Tuning a nanobody against a YCII-related domain protein

The starting design is a nanobody that sits against two helical stretches of its target, a YCII-related domain protein from unclassified Syntrophaceae.

Target sequence: MVIITSRYTKPLEVIDSLLAEHRAFLAEHYRQSKFIVSGPQNPRVGGAILATVGIDEAREIMKKDPFTVHGAAEYSFIEFTPGSHDPRFACFLK

Starting nanobody: EVQLVESGGGLVRAGGSLRLSCAASLRSPSIIILMMGWFRQDPGKEREFVAAILKGTGGTSYPDSVKGRFTISKDNARNAVYLQMNNLKPEDTAVYYCAVDVLYTDDLEMERYWGQGTQVTVSS

In silico complex, binder last:
């Protein structure tokens, strides 16, 4: 399981201009159940994604993100092994 | 937007079985189903999670109270989900609600839709 965080490298006006493409990218990976939850950080300096996949796959996926393609964000990845979870979360672990 | 059709409830003796069904109808191609499942509610109590299945992977979740006795399954072609309930106990008596979580692909809004509920009664 991977925590993906980003830092925006361009002004928010540029980020906002790419949101429609970014949302289409996110929707595809939600459709595949590869993304669990995503959203902007507070303060809005980047975003966060929780993903069901391993770190190598997460890196490949994020190469397709419009923010990456347009040089508007840089991504960091934290792979972890879920040790404990709410019973409702089990479906994301298999 | 999303319409749910539930069936399969009823009265059964302890140790018996029932199978619940829920089918979702989507009115737009911009709506995708992420997850389907069931909750249950006794009178005077809060709604309790019973089972869920991810449409994308088929991954399932159950609380300990039903694990090993209940099995959730899906039919992606019909946008349907089924709950096989075996070895039923009087404490399984409740109204069972189908729940469907959807994503609106245009704006990434998520919404949960609830069925009308079906009564399951387990007598001693």
């Amino acid at each position: 399981m991977v925590i993906i965080t980003s830092r925006y490298t361009k002004p928010l006006e540029v980020i906002d201009s790419l949101l429609a493409e970014h949302r289409a990218f996110l929707a595809e990976h939600y459709r595949q159940s590869k993304f669990i939850v995503s959203g902007p950080q507070n303060p809005r300096v980047g975003g966060a994604i929780l993903a069901t996949v391993g770190i190598d796959e997460a890196r490949e996926i994020m190469k397709k993100d419009p923010f990456t393609v347009h040089g508007a964000a840089e991504y960091s990845f934290i792979e972890f092994t879920p040790g404990s979870h709410d019973p409702r979360f089990a479906c994301f672990l298999k | 937007e999303v319409q749910l059709v539930e069936s399969g409830g009823g009265l059964v003796r302890a140790g018996g079985s029932l199978r619940l069904s829920c089918a979702a109808s989507l009115r737009s191609p911009s709506i995708i189903i992420l997850m389907m499942g069931w909750f249950r509610q006794d009178p005077g109590k809060e709604r309790e999670f019973v089972a869920a299945i991810l449409k994308g992977t088929g991954g399932t979740s159950y609380p300990d109270s039903v694990k090993g006795r209940f099995t959730i399954s899906k039919d992606n072609a019909r946008n349907a989900v089924y709950l096989q309930m075996n070895n039923l106990k009087p404490e399984d008596t409740a109204v069972y609600y189908c729940a469907v979580d959807v994503l609106y692909t245009d704006d990434l809004e998520m919404e949960r839709y609830w069925g009308q509920g079906t009564q399951v009664t387990v007598s001693s």

Numbering runs sequentially along each chain, with no antibody numbering scheme. All structures here are computed, and every effect comes from comparing predicted interfaces, with nothing measured.

On one stretch, the nanobody's CDR3 loop lays L103, T105, L108 and M110 over target residues R23, L26, A27 and Y30, while I32 and L34 of CDR1 meet target R31 and Y30. On the other, nanobody M35 and L54 cover target F92, with L54 also touching C91, and framework residue F49 rests on target R88. In CDR2, T60 and S61 form hydrogen bonds to the target backbone at R88, A90 and C91.

Each mutant carries one substitution in the nanobody and is compared with the parent sequence, meaning the best design so far.

If we introduce T57->N in CDR2, does binding go down? Prediction: no, it holds steady. Threonine only grazes target Q32, S33 and C91, whereas asparagine settles against S33. Both are small and polar, and the closer contact seems to add little. The parent sequence stays.

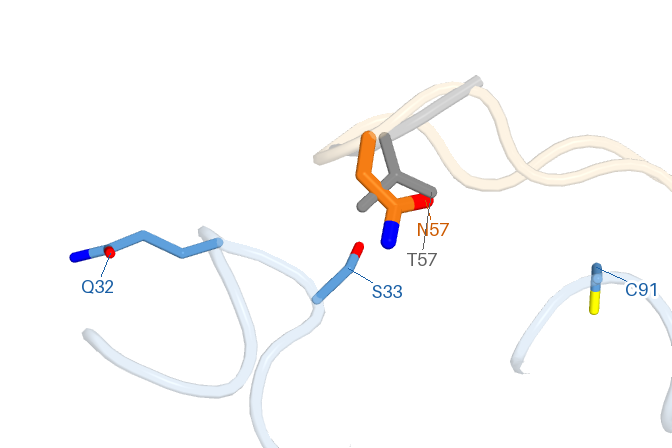
T57->N beside target Q32, S33 and C91, with the old side chain gray, the new one orange and target residues blue. The close-ups each come from a single predicted structure, whose polar contacts are dashed; some don't hold up in repeat predictions, and the text doesn't count them.

Does L54->S, also in CDR2, sacrifice binding strength? Prediction: yes, strength is sacrificed. Leucine lies against target C91 and F92, and with serine the nanobody has no reliable modelled position. A short, polar side chain probably cannot cover this greasy patch, so leucine stays.

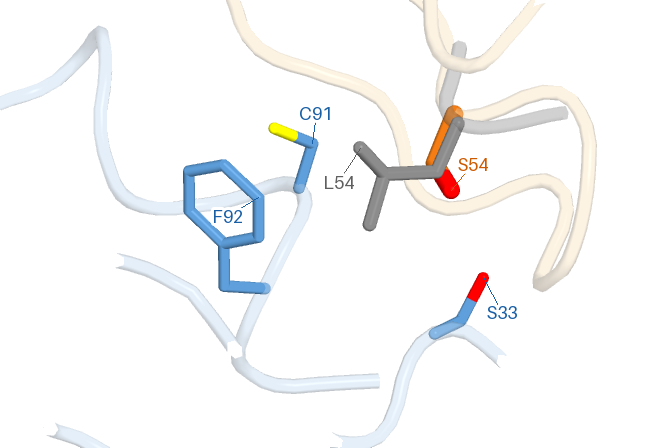
L54->S near target S33, C91 and F92.

How does T105->E in CDR3 compare with the parent sequence in affinity? Prediction: it matches closely. Threonine rests on target A27, while glutamate forms a salt bridge with target R31. Surface charge pairs often gain little because both partners give up contact with water, which may explain the even trade. The substitution is not kept.

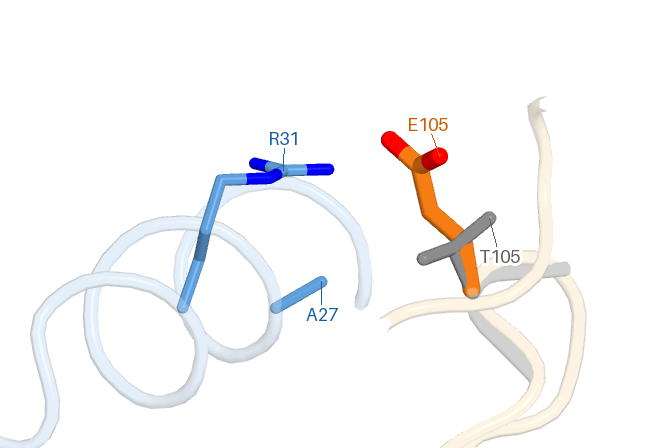
T105->E with target A27 and R31.

If L103->F goes into CDR3, does binding drop? Prediction: no, it stays about level. Leucine touches target A27 and Y30, but phenylalanine keeps only A27. Nearby, nanobody T105 loses target A27, and L108 loses target L26 and A27. The ring's broad nonpolar surface may compensate, but the parent sequence is unchanged.

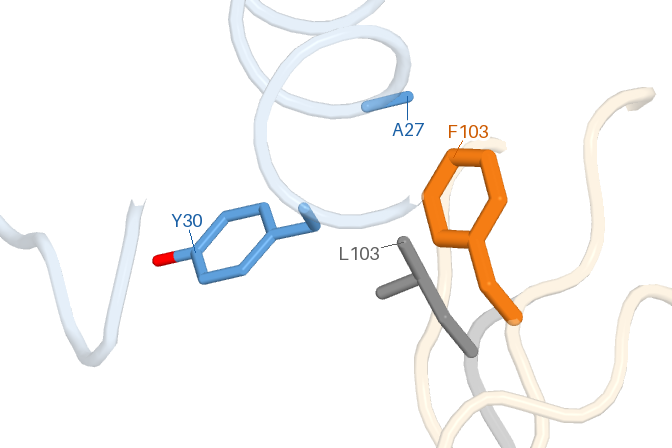
L103->F with target A27 and Y30.

Does L54->E cost binding strength? Prediction: yes, a great deal. In place of leucine's contacts with target C91 and F92, the mutant offers no dependable binding arrangement. Burying a negative charge against these nonpolar side chains is likely to be expensive, and leucine remains.

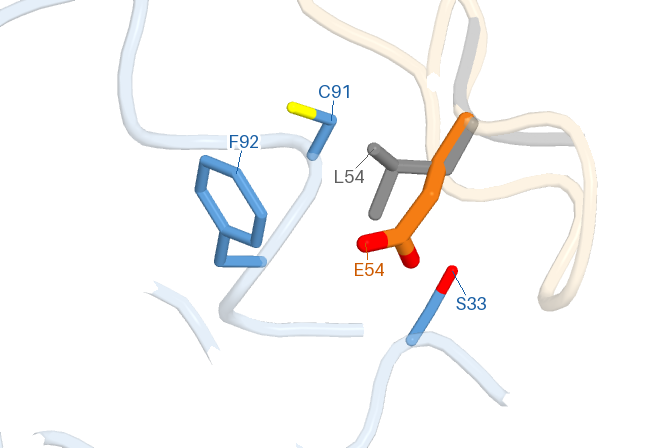
L54->E, laid onto the earlier design's pose, near target S33, C91 and F92.

Where does G56->A in CDR2 stand against the parent sequence in affinity? Prediction: it outperforms it. Glycine merely brushes target R31 and S33, whereas alanine presses against target Q32. The added methyl group plausibly fills a small gap, and it may also steady the loop, since alanine allows fewer backbone shapes. This mutant becomes the parent sequence, so A56 is carried forward.

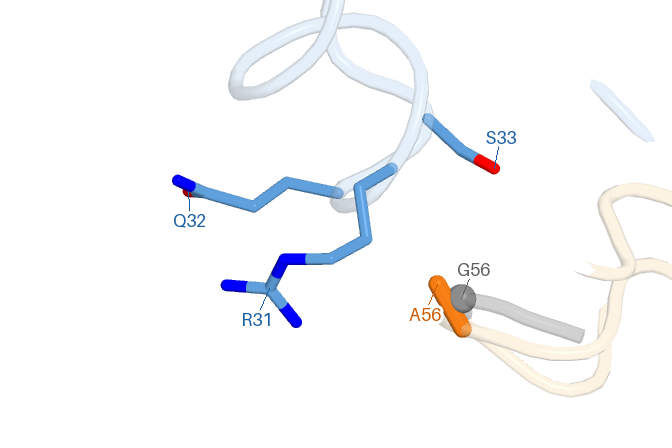
G56->A among target R31, Q32 and S33.

If we make L103->Q, does binding go down? Prediction: yes, it drops sharply. Leucine's contacts with target A27 and Y30 give way to a complex that cannot be modelled with confidence. Glutamine is close to leucine in size, so its polar amide is the likely problem, especially as nonpolar phenylalanine is tolerated. Leucine is retained.

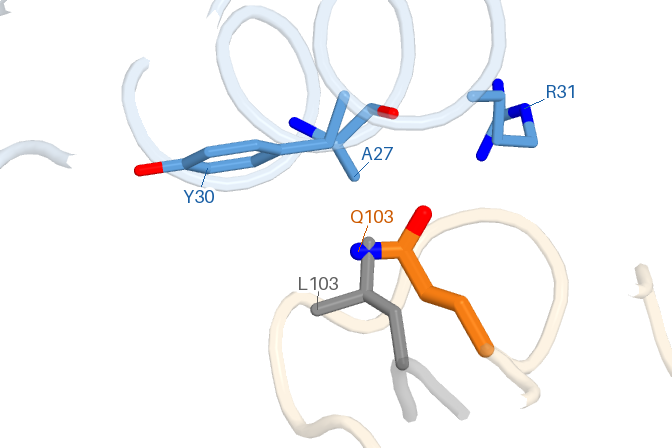
L103->Q near target A27, Y30 and R31.

Is binding strength sacrificed with L54->G? Prediction: yes, heavily. Glycine leaves no side chain to meet target C91 and F92, and the nanobody's placement becomes uncertain. Together with serine and glutamate, this suggests that the position needs nonpolar bulk. The parent sequence keeps its leucine.

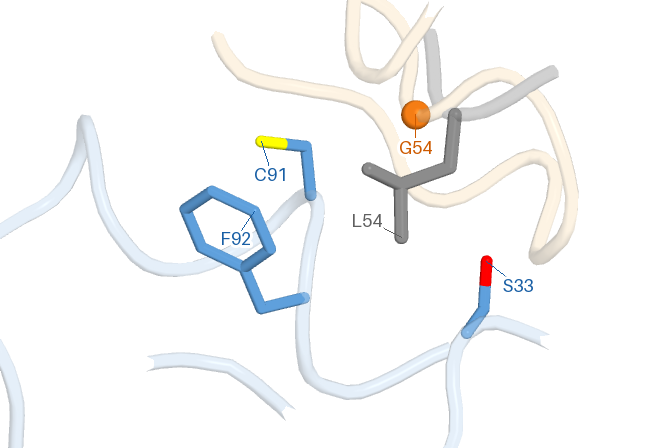
L54->G near target S33, C91 and F92.

How does the affinity of G59->L in CDR2 compare with that of the parent sequence? Prediction: it falls short. Glycine hardly reaches target C91, while leucine contacts both C91 and K94. Elsewhere, nanobody L103 loses target Y30, and T105 loses target A27. The contacts alone do not settle the cause, but leucine may strain the backbone next to the hydrogen-bonding T60. Glycine stays.

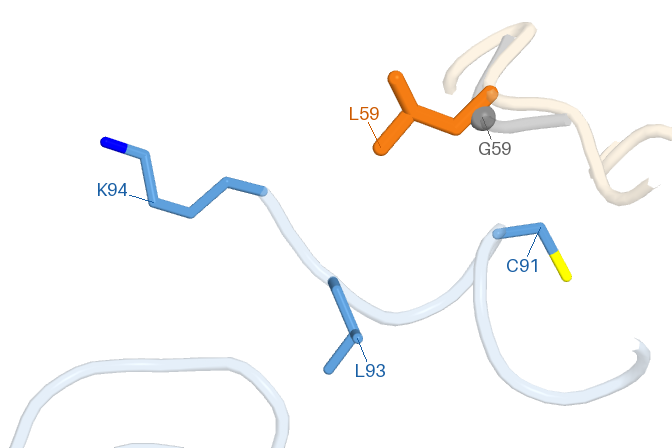
G59->L with target C91, L93 and K94.

If we put L108->D into CDR3, does binding weaken? Prediction: yes, it does. Leucine spans target R23, L26 and A27. Aspartate keeps R23 and A27 but misses L26, and it forms no salt bridge with the arginine. Nanobody L34 and L103 also lose target Y30, and T105 loses target A27. A short, charged side chain seems poorly suited to this largely nonpolar helix face, and it is not kept.

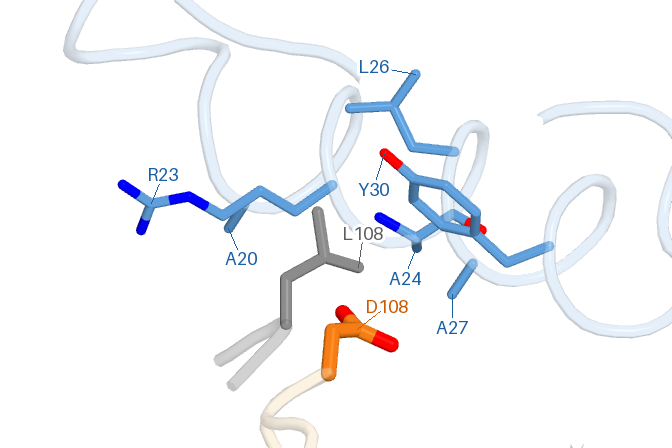
L108->D beside the target helix, including R23, L26, A27 and Y30.

Does L108->Y give up binding strength? Prediction: no, strength is preserved. Tyrosine keeps target R23 and A27 and exchanges L26 for A24, while nanobody L103 loses target Y30 and T105 loses target A27. There is apparently room for a ring, though this one brings no net gain. The parent sequence stands.

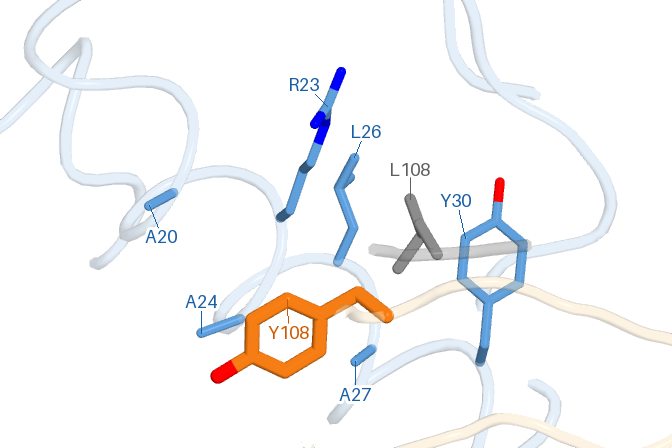
L108->Y beside the target helix, including R23, A24, L26 and A27.

How does I32->L in CDR1 measure up to the parent sequence in affinity? Prediction: the two match closely. Both side chains lean on target R31, whose long hydrocarbon stem can serve as a nonpolar surface. Moving the branch point seems to matter little, and isoleucine remains.

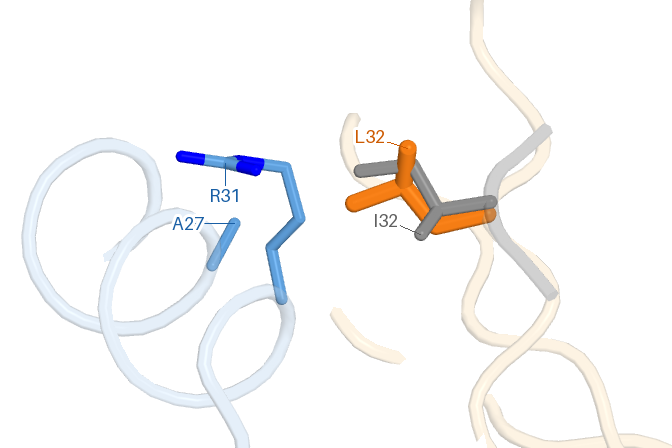
I32->L with target A27 and R31.

If we introduce M110->A in CDR3, does binding fall? Prediction: no, it holds steady. Methionine touches target Y30, whereas alanine makes no lasting contact with the target, and nanobody L103 slips off target A27. Methionine's contribution therefore looks modest, perhaps because other residues also cover Y30. With no gain, the substitution is left behind.

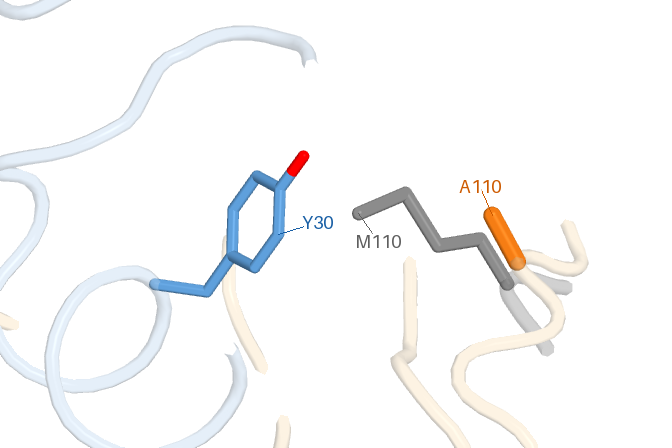
M110->A beside target Y30.

Does L34->M in CDR1 sacrifice binding strength? Prediction: yes, it does. Leucine and methionine both lie against target Y30, so the contacts do not explain the loss. Possibly the branched leucine fits the ring more snugly than the flexible methionine. Leucine stays.

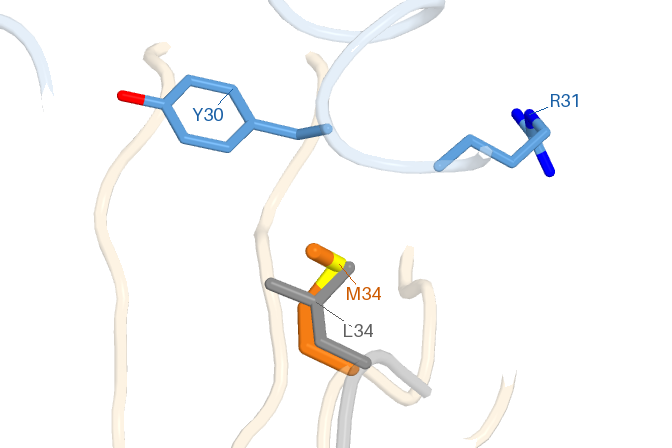
L34->M with target Y30 and R31.

How does M35->Q in CDR1 fare against the parent sequence in affinity? Prediction: it falls short. Methionine rests on target F92, but glutamine loses that contact and only skims target C91. The two are similar in length, which suggests that the aromatic ring prefers a nonpolar neighbor to an amide. Methionine is retained.

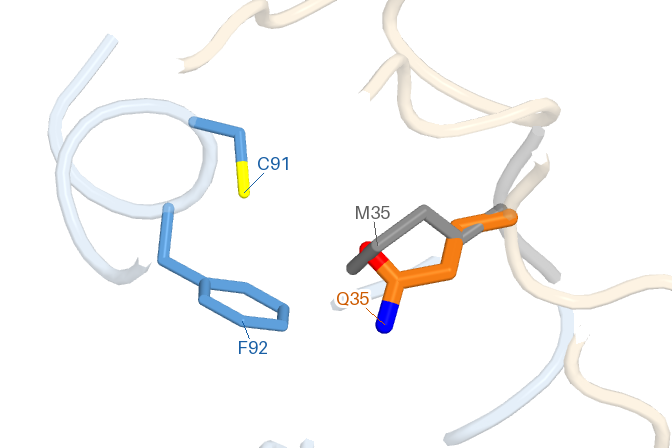
M35->Q near target C91 and F92.

If we make L103->N, does binding go down? Prediction: yes, steeply. Asparagine scarcely reaches target A27 and Y30, which leucine covers. Nanobody L34 and M110 also lose target Y30, and T105 loses target A27. As with glutamine, an amide appears unwelcome here, and it seems to loosen the surrounding cluster. The parent sequence is unchanged.

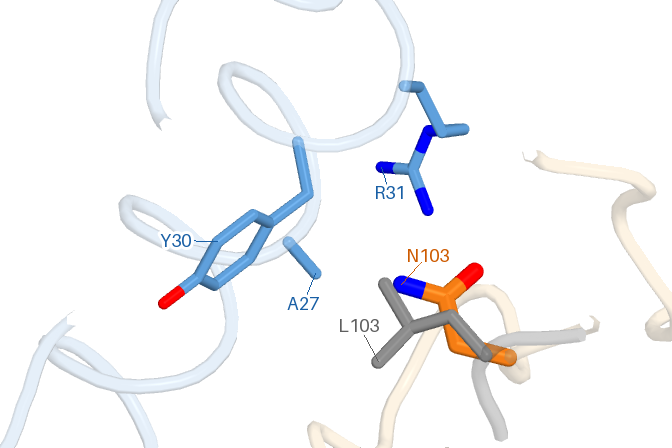
L103->N near target A27, Y30 and R31.

Does L108->F cost binding strength? Prediction: no, strength improves. Phenylalanine keeps leucine's contacts with target R23, L26 and A27 and extends to Y30, although nanobody L103 loses target Y30 and T105 loses target A27. A large, wholly nonpolar ring seems to suit this surface. Tyrosine differs only by a hydroxyl yet engages neither L26 nor Y30, so that polar group may steer its ring elsewhere. This mutant becomes the parent sequence.

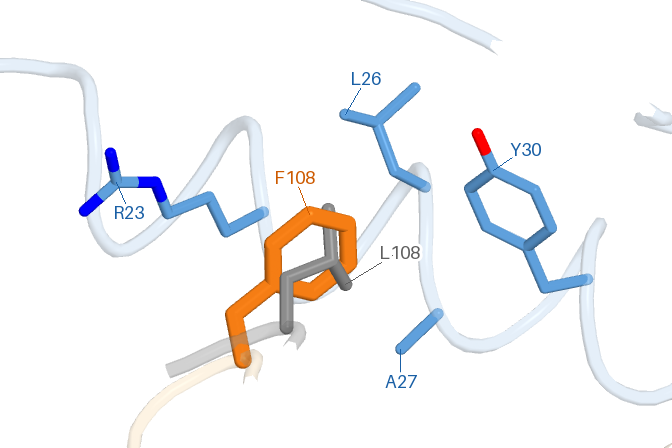
L108->F against target R23, L26, A27 and Y30.

The best design overall combines G56->A and L108->F. Its interface is modelled with confidence, and it is predicted to bind far better than the starting nanobody.

Final nanobody: EVQLVESGGGLVRAGGSLRLSCAASLRSPSIIILMMGWFRQDPGKEREFVAAILKATGGTSYPDSVKGRFTISKDNARNAVYLQMNNLKPEDTAVYYCAVDVLYTDDFEMERYWGQGTQVTVSS

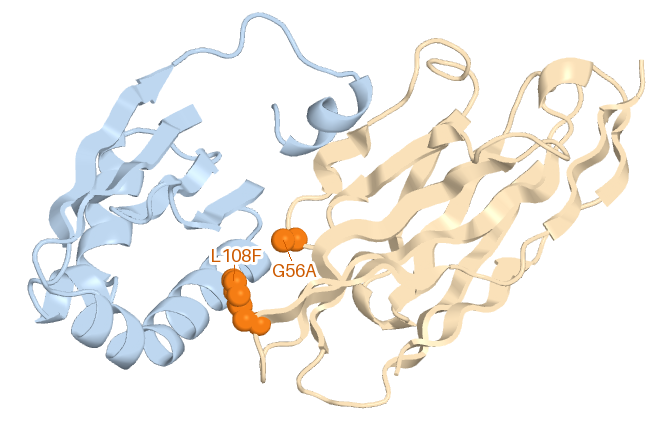
The final complex, with the target pale blue, the nanobody pale orange and the substituted side chains A56 and F108 as orange spheres.

For this target, the predictions favor nonpolar cover on both helical stretches. Over target C91 and F92, they favor leucine at nanobody position 54 and methionine at 35. Along target R23 to Y30, they favor leucine or phenylalanine at nanobody position 103, phenylalanine at 108, and leucine over methionine at 34. In CDR2, small residues do well, with alanine at 56 against target Q32 and glycine at 59. Nanobody T60 and S61 still hydrogen-bond to the target backbone in the final model, and F49 still meets target R88, though none of these is tested by substitution.

Nanobody positions 32, 57, 105 and 110 look more forgiving, each on the evidence of one mutant, and a new salt bridge to target R31 brings no predicted gain. The changes to avoid, by these predictions, are removing the side chain at nanobody position 54, putting bulk at 59, and placing polar or charged residues at 35, 54 or 103, or aspartate at 108.